User: The target is a Rap1a immunity protein domain-containing protein from a Gammaproteobacteria bacterium.

Target sequence: MRTALLLISLFFWSVGVDAQERPQVWDYGVKECRSFLAAFDGWESGVESGIAEYLRYRGWLSGLVTGLSLATDMDVLQGVEPDGALRRIRIYCDERPDDDYFTAVMNLMKQLNPPEN

Starting antibody Fv: VH: QVQLVQSGAEVKKPGASVKVSCKASGYTFTNHNIHWVRQAPGQGLEWMGWINPNSGNTNYAQKFQGRVTMTRDTSISTAYMELSRLRSDDTAVYYCARLSLLVGDGFIVYLSYWGQGTLVTVSS VL: DIQMTQSPSSLSASVGDRVTITCRASQSNPLPLNWYQQKPGKAPKLLIYAASNLASGVPSRFSGSGSGTDFTLTISSLQPEDFATYYCQQRYNGKYTFGQGTKVEIK

Co-folded model of the target and the binder:
Amino acid sequence: MRTALLLISLFFWSVGVDAQERPQVWDYGVKECRSFLAAFDGWESGVESGIAEYLRYRGWLSGLVTGLSLATDMDVLQGVEPDGALRRIRIYCDERPDDDYFTAVMNLMKQLNPPEN
Amino acid sequence: QVQLVQSGAEVKKPGASVKVSCKASGYTFTNHNIHWVRQAPGQGLEWMGWINPNSGNTNYAQKFQGRVTMTRDTSISTAYMELSRLRSDDTAVYYCARLSLLVGDGFIVYLSYWGQGTLVTVSS
Amino acid sequence: DIQMTQSPSSLSASVGDRVTITCRASQSNPLPLNWYQQKPGKAPKLLIYAASNLASGVPSRFSGSGSGTDFTLTISSLQPEDFATYYCQQRYNGKYTFGQGTKVEIK
Repeated sequence: MRTALLLISLFFWSVGVDAQERPQVWDYGVKECRSFLAAFDGWESGVESGIAEYLRYRGWLSGLVTGLSLATDMDVLQGVEPDGALRRIRIYCDERPDDDYFTAVMNLMKQLNPPEN
Repeated sequence: QVQLVQSGAEVKKPGASVKVSCKASGYTFTNHNIHWVRQAPGQGLEWMGWINPNSGNTNYAQKFQGRVTMTRDTSISTAYMELSRLRSDDTAVYYCARLSLLVGDGFIVYLSYWGQGTLVTVSS
Repeated sequence: DIQMTQSPSSLSASVGDRVTITCRASQSNPLPLNWYQQKPGKAPKLLIYAASNLASGVPSRFSGSGSGTDFTLTISSLQPEDFATYYCQQRYNGKYTFGQGTKVEIK
């Protein structure tokens, strides 16, 4: 009996990723990794439309990180700059092109902030 | 290994100031806020504030606003807490503690590593 | 700001007893509630995070529950090393608040 609850809290993020209960994800966060990969390739190749799209993914990441850093009093990227974060997200997305961008971003933050012993 | 080492015990008279240091090692100093928490003899924990070592931004408990100043020196990975206009009820053990973030099923912050504490005694 | 009231302020118990400590917040807060253990002469250490999750190395006899304003820490079978003072803690509006503590003593 796993019932989803509609809640506005930090715990929505963890439940919504793996279970019935989750927060609303909007805008570029719902795009698939394959769409992010296409933007990344266009940005690397200097294609104008790819550069514009890459900057939308970067802007989405930067906004999320700013909000989370204010909410937690921590740099959730542990000093990794946005373009460096997107390079790491690209590696994740290469292996999981059907995951959404939000999931890829959350995976990066989990990797950068593991449990402490 | 993460470690916070604080300066030694101090005896002060009412009206004086005290500055306690907290030297961090074993991690990237600028990535984690440093909190200051005190404990009067036989009493509970009382949060005083935090400093972000990267920006120097601070957040103080209202009770200490105007009397506490938290600073840091990133070149030696050291945080400082200065409490002014001391009075006898400021007698306490003063701890520094490092804020940690866990990202798992949520975004959880907690005070993971604590210094050994610094006894400050205020007596006439 | 948020105020945290623990109950009881102290208790005496024997090894093997089930111990229950409560923490009541003055208002509902969606942010995580943490529990810390402090032994005499030592700095506190994290015991439970986000109401119910054990910190690394914490024995399974410890458990936590609750939400909203009412939270509980339980020790299912008290051991000699569990005699300590326990504090709940929350963050609200960028500020951190501890409960007044619950001292667990040997009977």

Reply: All structures and binding effects here are computed, not measured.

User: Numbering each chain sequentially, what does isoleucine in place of heavy Val109 do?

Reply: Predicted affinity falls sharply. This valine in heavy CDR3 rests against target Thr72, and with isoleucine no reliable complex is modelled. There may be little room for the extra carbon. The starting sequence remains the working design.

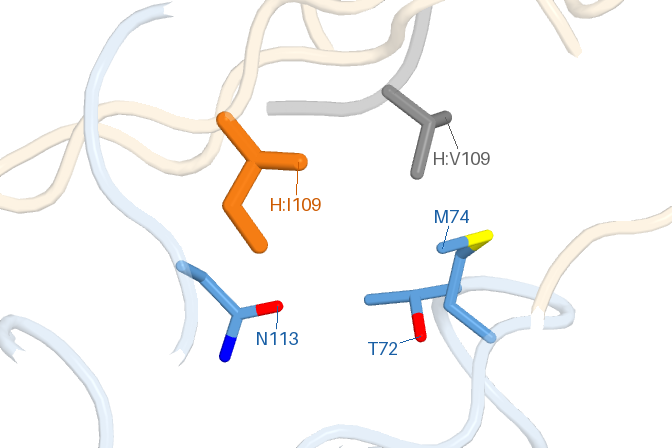
Isoleucine in place of heavy Val109, overlaid on the earlier pose near target Thr72, Met74 and Asn113, with the old side chain gray, the new one orange and target residues blue. The close-ups each come from a single predicted structure, whose polar contacts are dashed; the text counts only contacts that most of the models share.

User: What about asparagine in place of heavy Arg98, with methionine in place of heavy Ile108?

Reply: The pair is computed to be strongly unfavorable. Arg98 forms a salt bridge with target Glu116, while Ile108 has no consistent target contact. The variant's placement is uncertain. Losing the positive charge is a plausible cause, but either substitution could contribute.

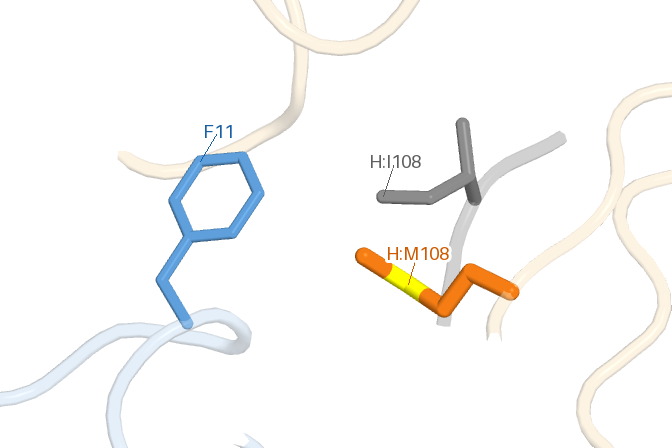
Methionine in place of heavy Ile108, overlaid on the earlier pose near target Phe11.

User: And glycine in place of heavy Asp105?

Reply: The predicted effect is strongly negative, and no dependable pose emerges. Contacts do not explain this, since Asp105 makes no lasting ones with the target. It may help shape heavy CDR3, which a flexible glycine could loosen.

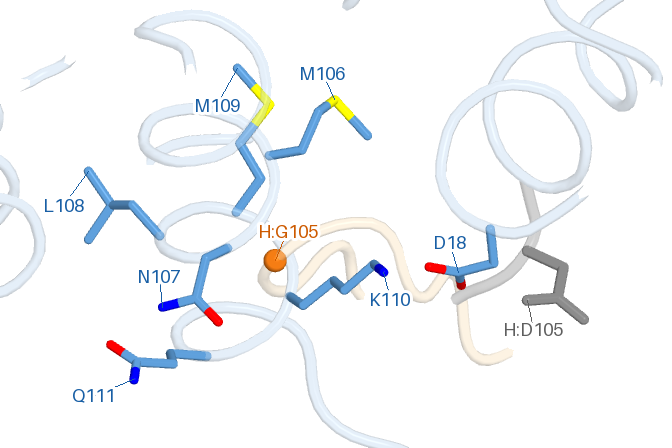
Glycine in place of heavy Asp105, overlaid on the earlier pose near target Asp18 and Met106 through Gln111.

User: The next trial has methionine in place of heavy Phe107 and isoleucine in place of light Ala50.

Reply: Predicted affinity decreases greatly. The phenylalanine ring sits in a largely hydrophobic patch of target Leu68, Thr72, Val76, Met106 and Met109, whereas Ala50 has no regular contact. The variant cannot be placed reliably. Methionine may fill the patch less well than a flat ring, though its effect is not isolated.

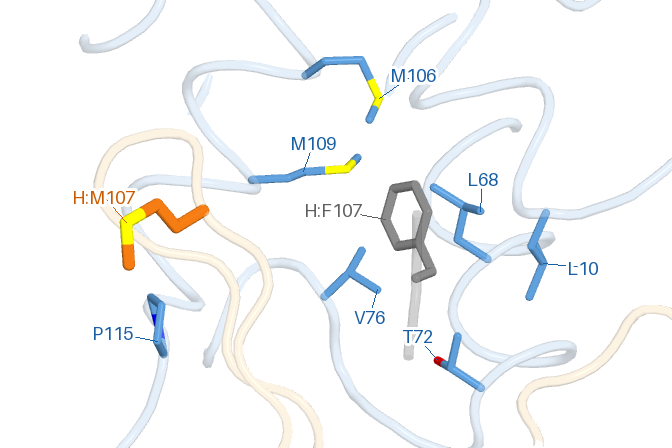
Methionine in place of heavy Phe107, overlaid on the earlier pose near target Leu68, Thr72, Val76, Met106 and Met109.

User: How does arginine in place of both heavy Asn33 and heavy Ser112 fare?

Reply: Predicted affinity falls. Asn33's hydrogen bond to the backbone of target Asp73 gives way to packing and a salt bridge with that residue, and Ser112's hydrogen bond to target Glu116 also becomes a salt bridge. However, heavy Asn31 loses its hydrogen bond to target Gln78, and heavy Trp50 comes away from Asp73. The charges match, but the long side chains may disturb their neighbors.

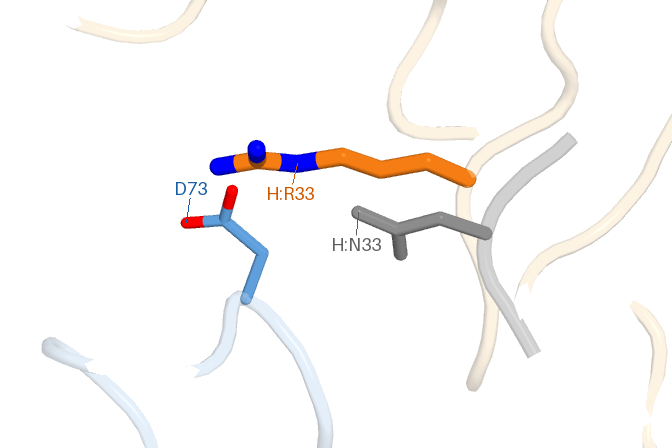
Arginine in place of heavy Asn33, with target Asp73.

User: What follows from glutamine in place of heavy Asn31 and tyrosine in place of heavy Arg98?

Reply: A large decrease in predicted affinity follows. Asn31 lies against target Gln78 and hydrogen-bonds to it, and Arg98 pairs with target Glu116. The variant has no trustworthy pose. Both Arg98 replacements remove the charge, which suggests the salt bridge matters, although neither comes alone.

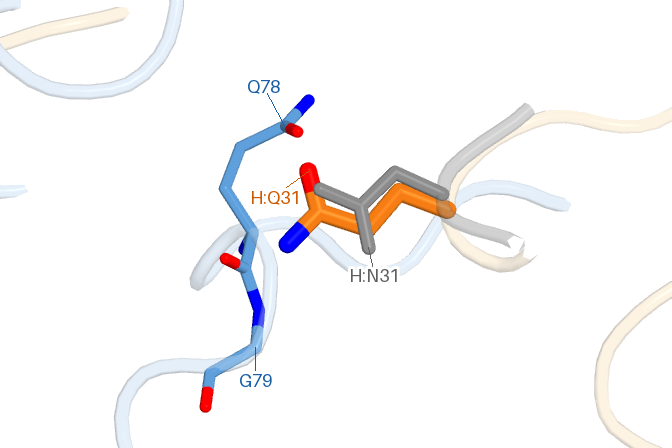
Glutamine in place of heavy Asn31, overlaid on the earlier pose near target Gln78 and Gly79.

User: What about serine in place of light Pro30?

Reply: Predicted affinity rises, and this becomes the working design. The proline in light CDR1 has no stable target contact, and serine only grazes target Val15. Heavy Val103 even loses its backbone hydrogen bond to target Asn113. The contacts leave the gain unexplained, though a small, less constrained residue may suit this loop.

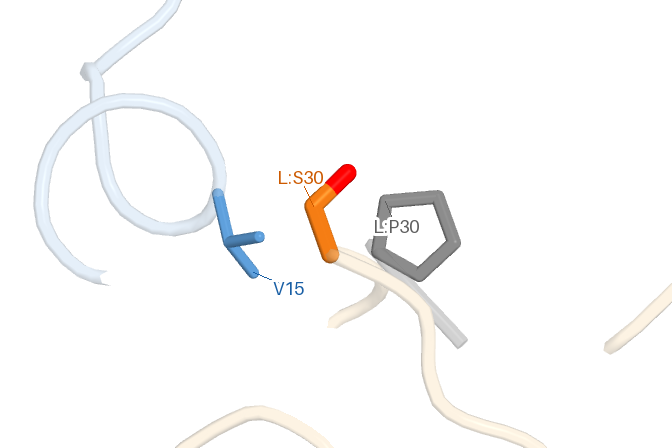
Serine in place of light Pro30 near target Val15, with the old binder overlaid on the new pose.

User: And proline in place of heavy Phe107?

Reply: This is computed to be highly unfavorable. In the working design, the ring nestles against target Leu68, Val76, Met106 and Met109, and with proline no convincing complex forms. Proline probably cannot reach across that patch, and its constrained backbone may also distort the loop.

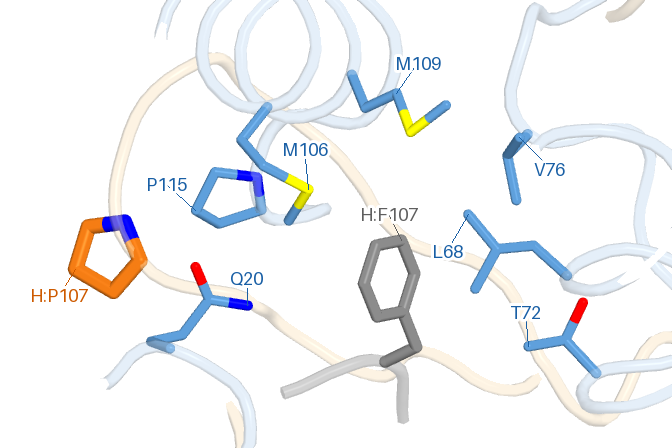
Proline in place of heavy Phe107, overlaid on the earlier pose near target Leu68, Val76, Met106 and Met109.

User: What happens with threonine in place of heavy His32 and valine in place of heavy Leu99?

Reply: The predicted effect is negative. Both positions still touch target Met74, but the shorter valine no longer reaches target Asp73. Heavy Leu101 loses target Thr72, heavy Phe107 loses target Val76, and light Tyr96 loses its hydrogen bond to Asp73. New packing by heavy Tyr110 and Tyr113 against target Glu116 apparently does not compensate.

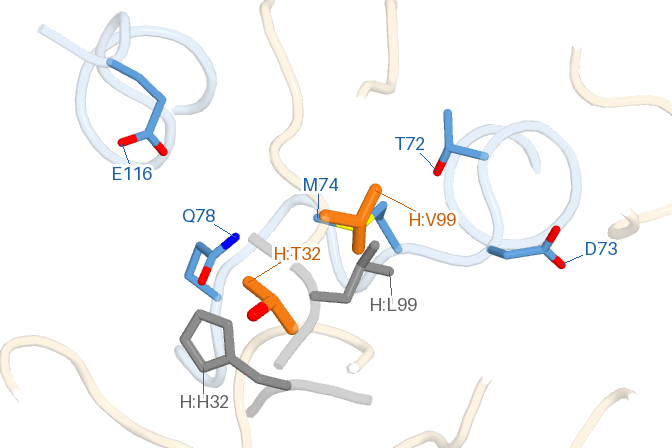
Valine in place of heavy Leu99 and threonine in place of heavy His32, with target Thr72, Asp73, Met74, Gln78 and Glu116.

User: How about isoleucine in place of light Ser30, with histidine in place of light Ser56?

Reply: Predicted affinity decreases, so both serines stay. Isoleucine gives up the faint touch on target Val15, while histidine lies against target Asn117 just as serine does. Such small contact differences do not account for the decline.

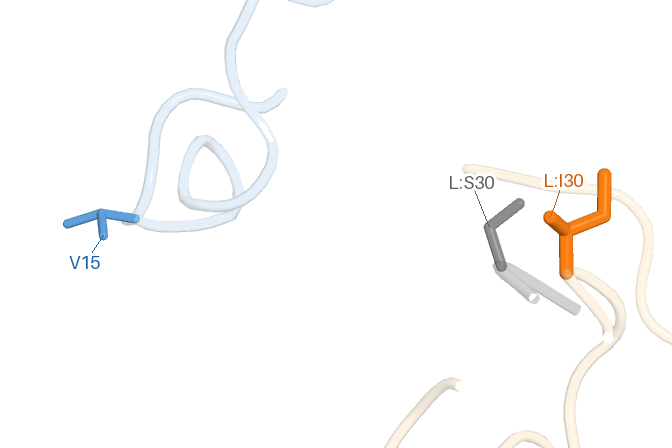
Isoleucine in place of light Ser30, near target Val15.

User: Another trial has phenylalanine in place of heavy Leu99 and histidine in place of heavy Asp105.

Reply: Together they are computed to be very unfavorable. Leu99 fits against target Asp73 and Met74, Asp105 has no persistent contact, and the variant's pose is unresolved. A rigid ring may crowd position 99, but replacing Asp105 is costly even alone in the glycine trial, so the cause is ambiguous.

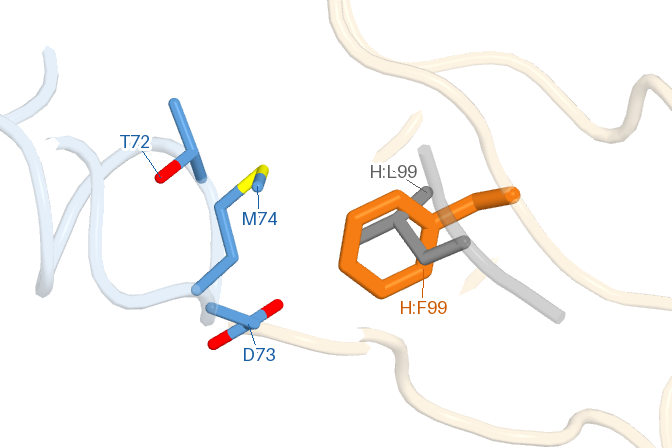
Phenylalanine in place of heavy Leu99, with target Thr72, Asp73 and Met74.

User: What about methionine in place of heavy Leu99 and histidine in place of light Gly94?

Reply: Predicted affinity increases, and both join the working design. Methionine keeps leucine's contacts with target Asp73 and Met74. Where glycine only brushes Asp73, histidine leans against it and forms a hydrogen bond, a good match for a carboxylate. Light Tyr96 loses its own bond to Asp73, while heavy Val103 regains its backbone bond to target Asn113. Histidine adds the more obvious contact, but the gain belongs to the pair.

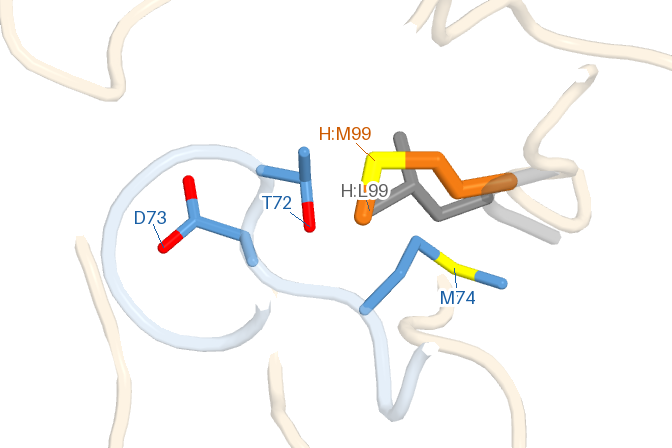
Methionine in place of heavy Leu99, with target Thr72, Asp73 and Met74.

User: And glutamine in place of heavy Leu102, with phenylalanine in place of heavy Tyr113?

Reply: The predicted effect is positive, and both are carried forward. Leucine touches target Pro114 and Pro115; glutamine keeps Pro115 and adds a hydrogen bond to target Asn117. Tyr113 only skims target Glu116 and Asn117, whereas phenylalanine settles against Glu116. Heavy Tyr110 now packs against Glu116 and hydrogen-bonds to its backbone and to Asn117. This closer hold on the target's polar tail seems to outweigh losing heavy Ser112's side-chain bond to Glu116 and light Ser56's packing with Asn117.

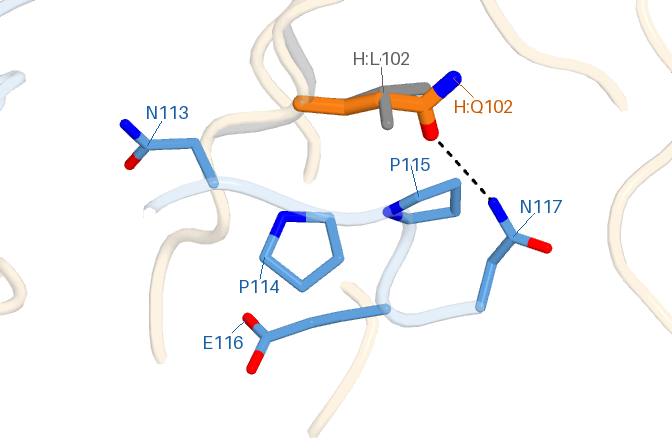
Glutamine in place of heavy Leu102, with target Asn113 through Asn117.

User: What do glutamine in place of heavy Leu101 and leucine in place of heavy Tyr110 do?

Reply: Predicted affinity falls steeply. Leu101 sits among target Thr72, Met74, Val76 and Asn113; glutamine keeps Met74 and hydrogen-bonds to Thr72 and Asn113, but loses Val76. Leucine at 110 gives up tyrosine's hydrogen bonds and hardly reaches target Asn117. The pose moves, separating heavy Phe107 from target Met109 and breaking hydrogen bonds from heavy His32 to target Gln78 and heavy Ser112 to the target Glu116 backbone. Both substitutions plausibly mismatch their surroundings, one too polar and the other too greasy.

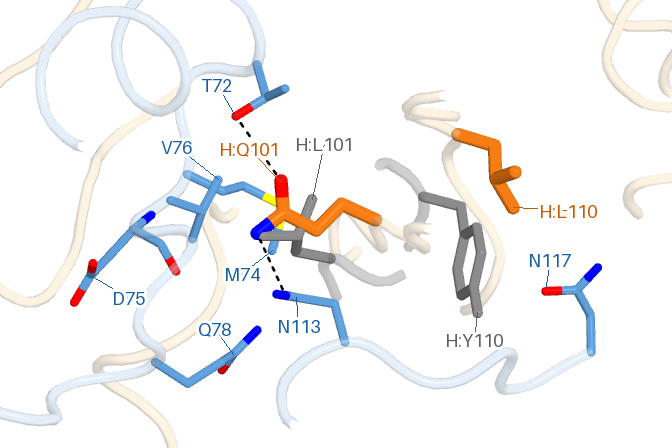
Glutamine in place of heavy Leu101 and leucine in place of heavy Tyr110, with target Thr72, Met74, Val76, Asn113 and Asn117.

User: What about tryptophan in place of heavy Phe107 and leucine in place of light Arg91?

Reply: The combination is computed to be markedly unfavorable. Tryptophan keeps the ring's contacts with target Leu68, Val76, Met106 and Met109, but loses Thr72. Leucine loses everything Arg91 provides: a hydrogen bond to the backbone of target Ala71, packing with Thr72 and a salt bridge to Asp73. That looks like the larger loss, though the two are not separated.

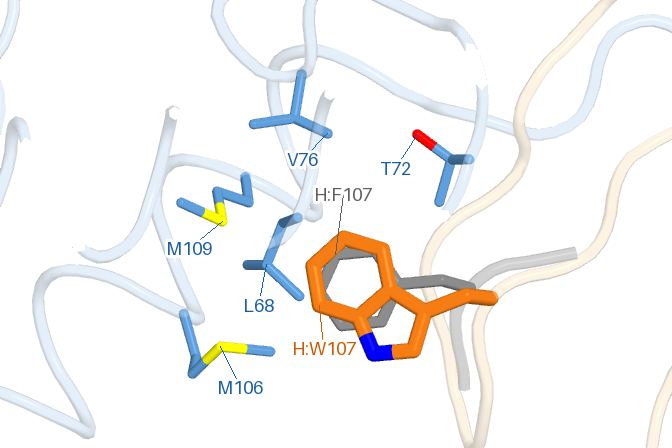
Tryptophan in place of heavy Phe107, with target Leu68, Thr72, Val76, Met106 and Met109.

User: And glycine in place of heavy Asn31, with tyrosine in place of heavy Phe113?

Reply: Predicted affinity decreases substantially. Asn31 packs against target Gln78 and hydrogen-bonds to its backbone and side chain, while glycine merely grazes it and target Met74. Tyrosine has only a faint hold on target Glu116, where phenylalanine packs, and heavy Gln102 loses its bond to target Asn117. Renewed contacts from heavy Val109 to target Thr72 and light Tyr96 to target Asp73 appear insufficient.

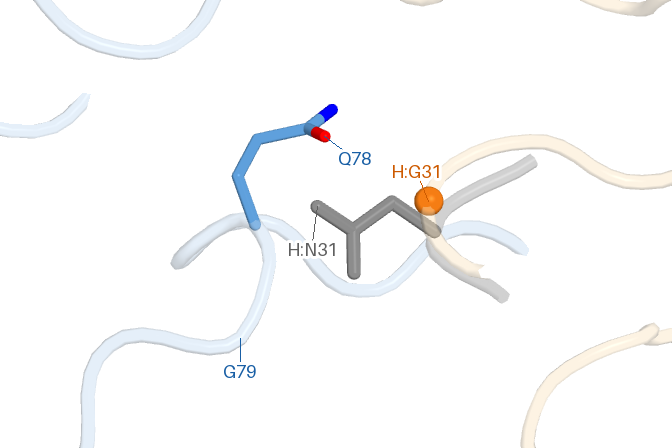
Glycine in place of heavy Asn31, with target Gln78 and Gly79.

User: Which design is best overall, and what does this target want?

Reply: The best is the working design with heavy Met99, Gln102 and Phe113 and light Ser30 and His94. Its predicted affinity is far above the starting design's, and its interface is modelled with confidence.

Final sequence: VH: QVQLVQSGAEVKKPGASVKVSCKASGYTFTNHNIHWVRQAPGQGLEWMGWINPNSGNTNYAQKFQGRVTMTRDTSISTAYMELSRLRSDDTAVYYCARMSLQVGDGFIVYLSFWGQGTLVTVSS VL: DIQMTQSPSSLSASVGDRVTITCRASQSNSLPLNWYQQKPGKAPKLLIYAASNLASGVPSRFSGSGSGTDFTLTISSLQPEDFATYYCQQRYNHKYTFGQGTKVEIK

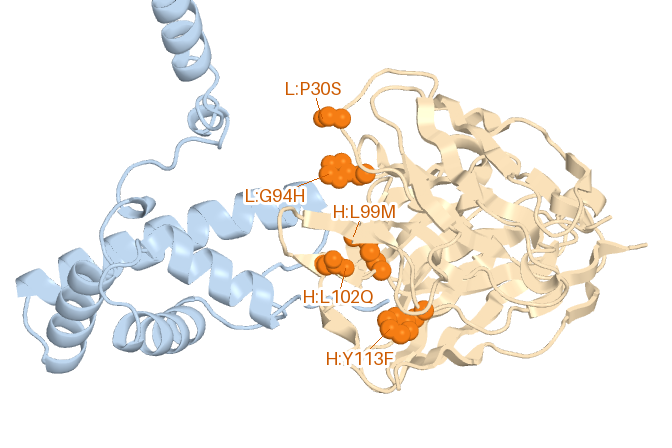
The whole final complex, with the target pale blue, the binder pale orange and side chains that differ from the start as orange spheres.

The predictions favor a hydrophobic core from heavy CDR3: Phe107 against target Leu68, Thr72, Val76, Met106 and Met109, Leu101 beside target Met74 and Val76, and Val103 against target Met109, Lys110 and Asn113. At heavy 99, a long, flexible nonpolar side chain appears to suit target Asp73 and Met74.

Around that core, they favor polar partners. Target Asp73 takes light Arg91 and His94 and heavy Asn33, while target Gln78 takes heavy Asn31 and His32. Target Glu116 and Asn117 take a positive charge at heavy 98, hydrogen-bonding residues at heavy 100, 102, 110 and 112, and a nonpolar ring at heavy 113. Serine is preferred at light 30, for unclear reasons.

Single substitutions argue against isoleucine at heavy 109, glycine at heavy 105 and proline at heavy 107. Less certainly, because the evidence comes from pairs, the predictions disfavor removing heavy Arg98, light Arg91 or heavy Asn31, making heavy 101 polar, or adding arginines simply because acidic residues are nearby.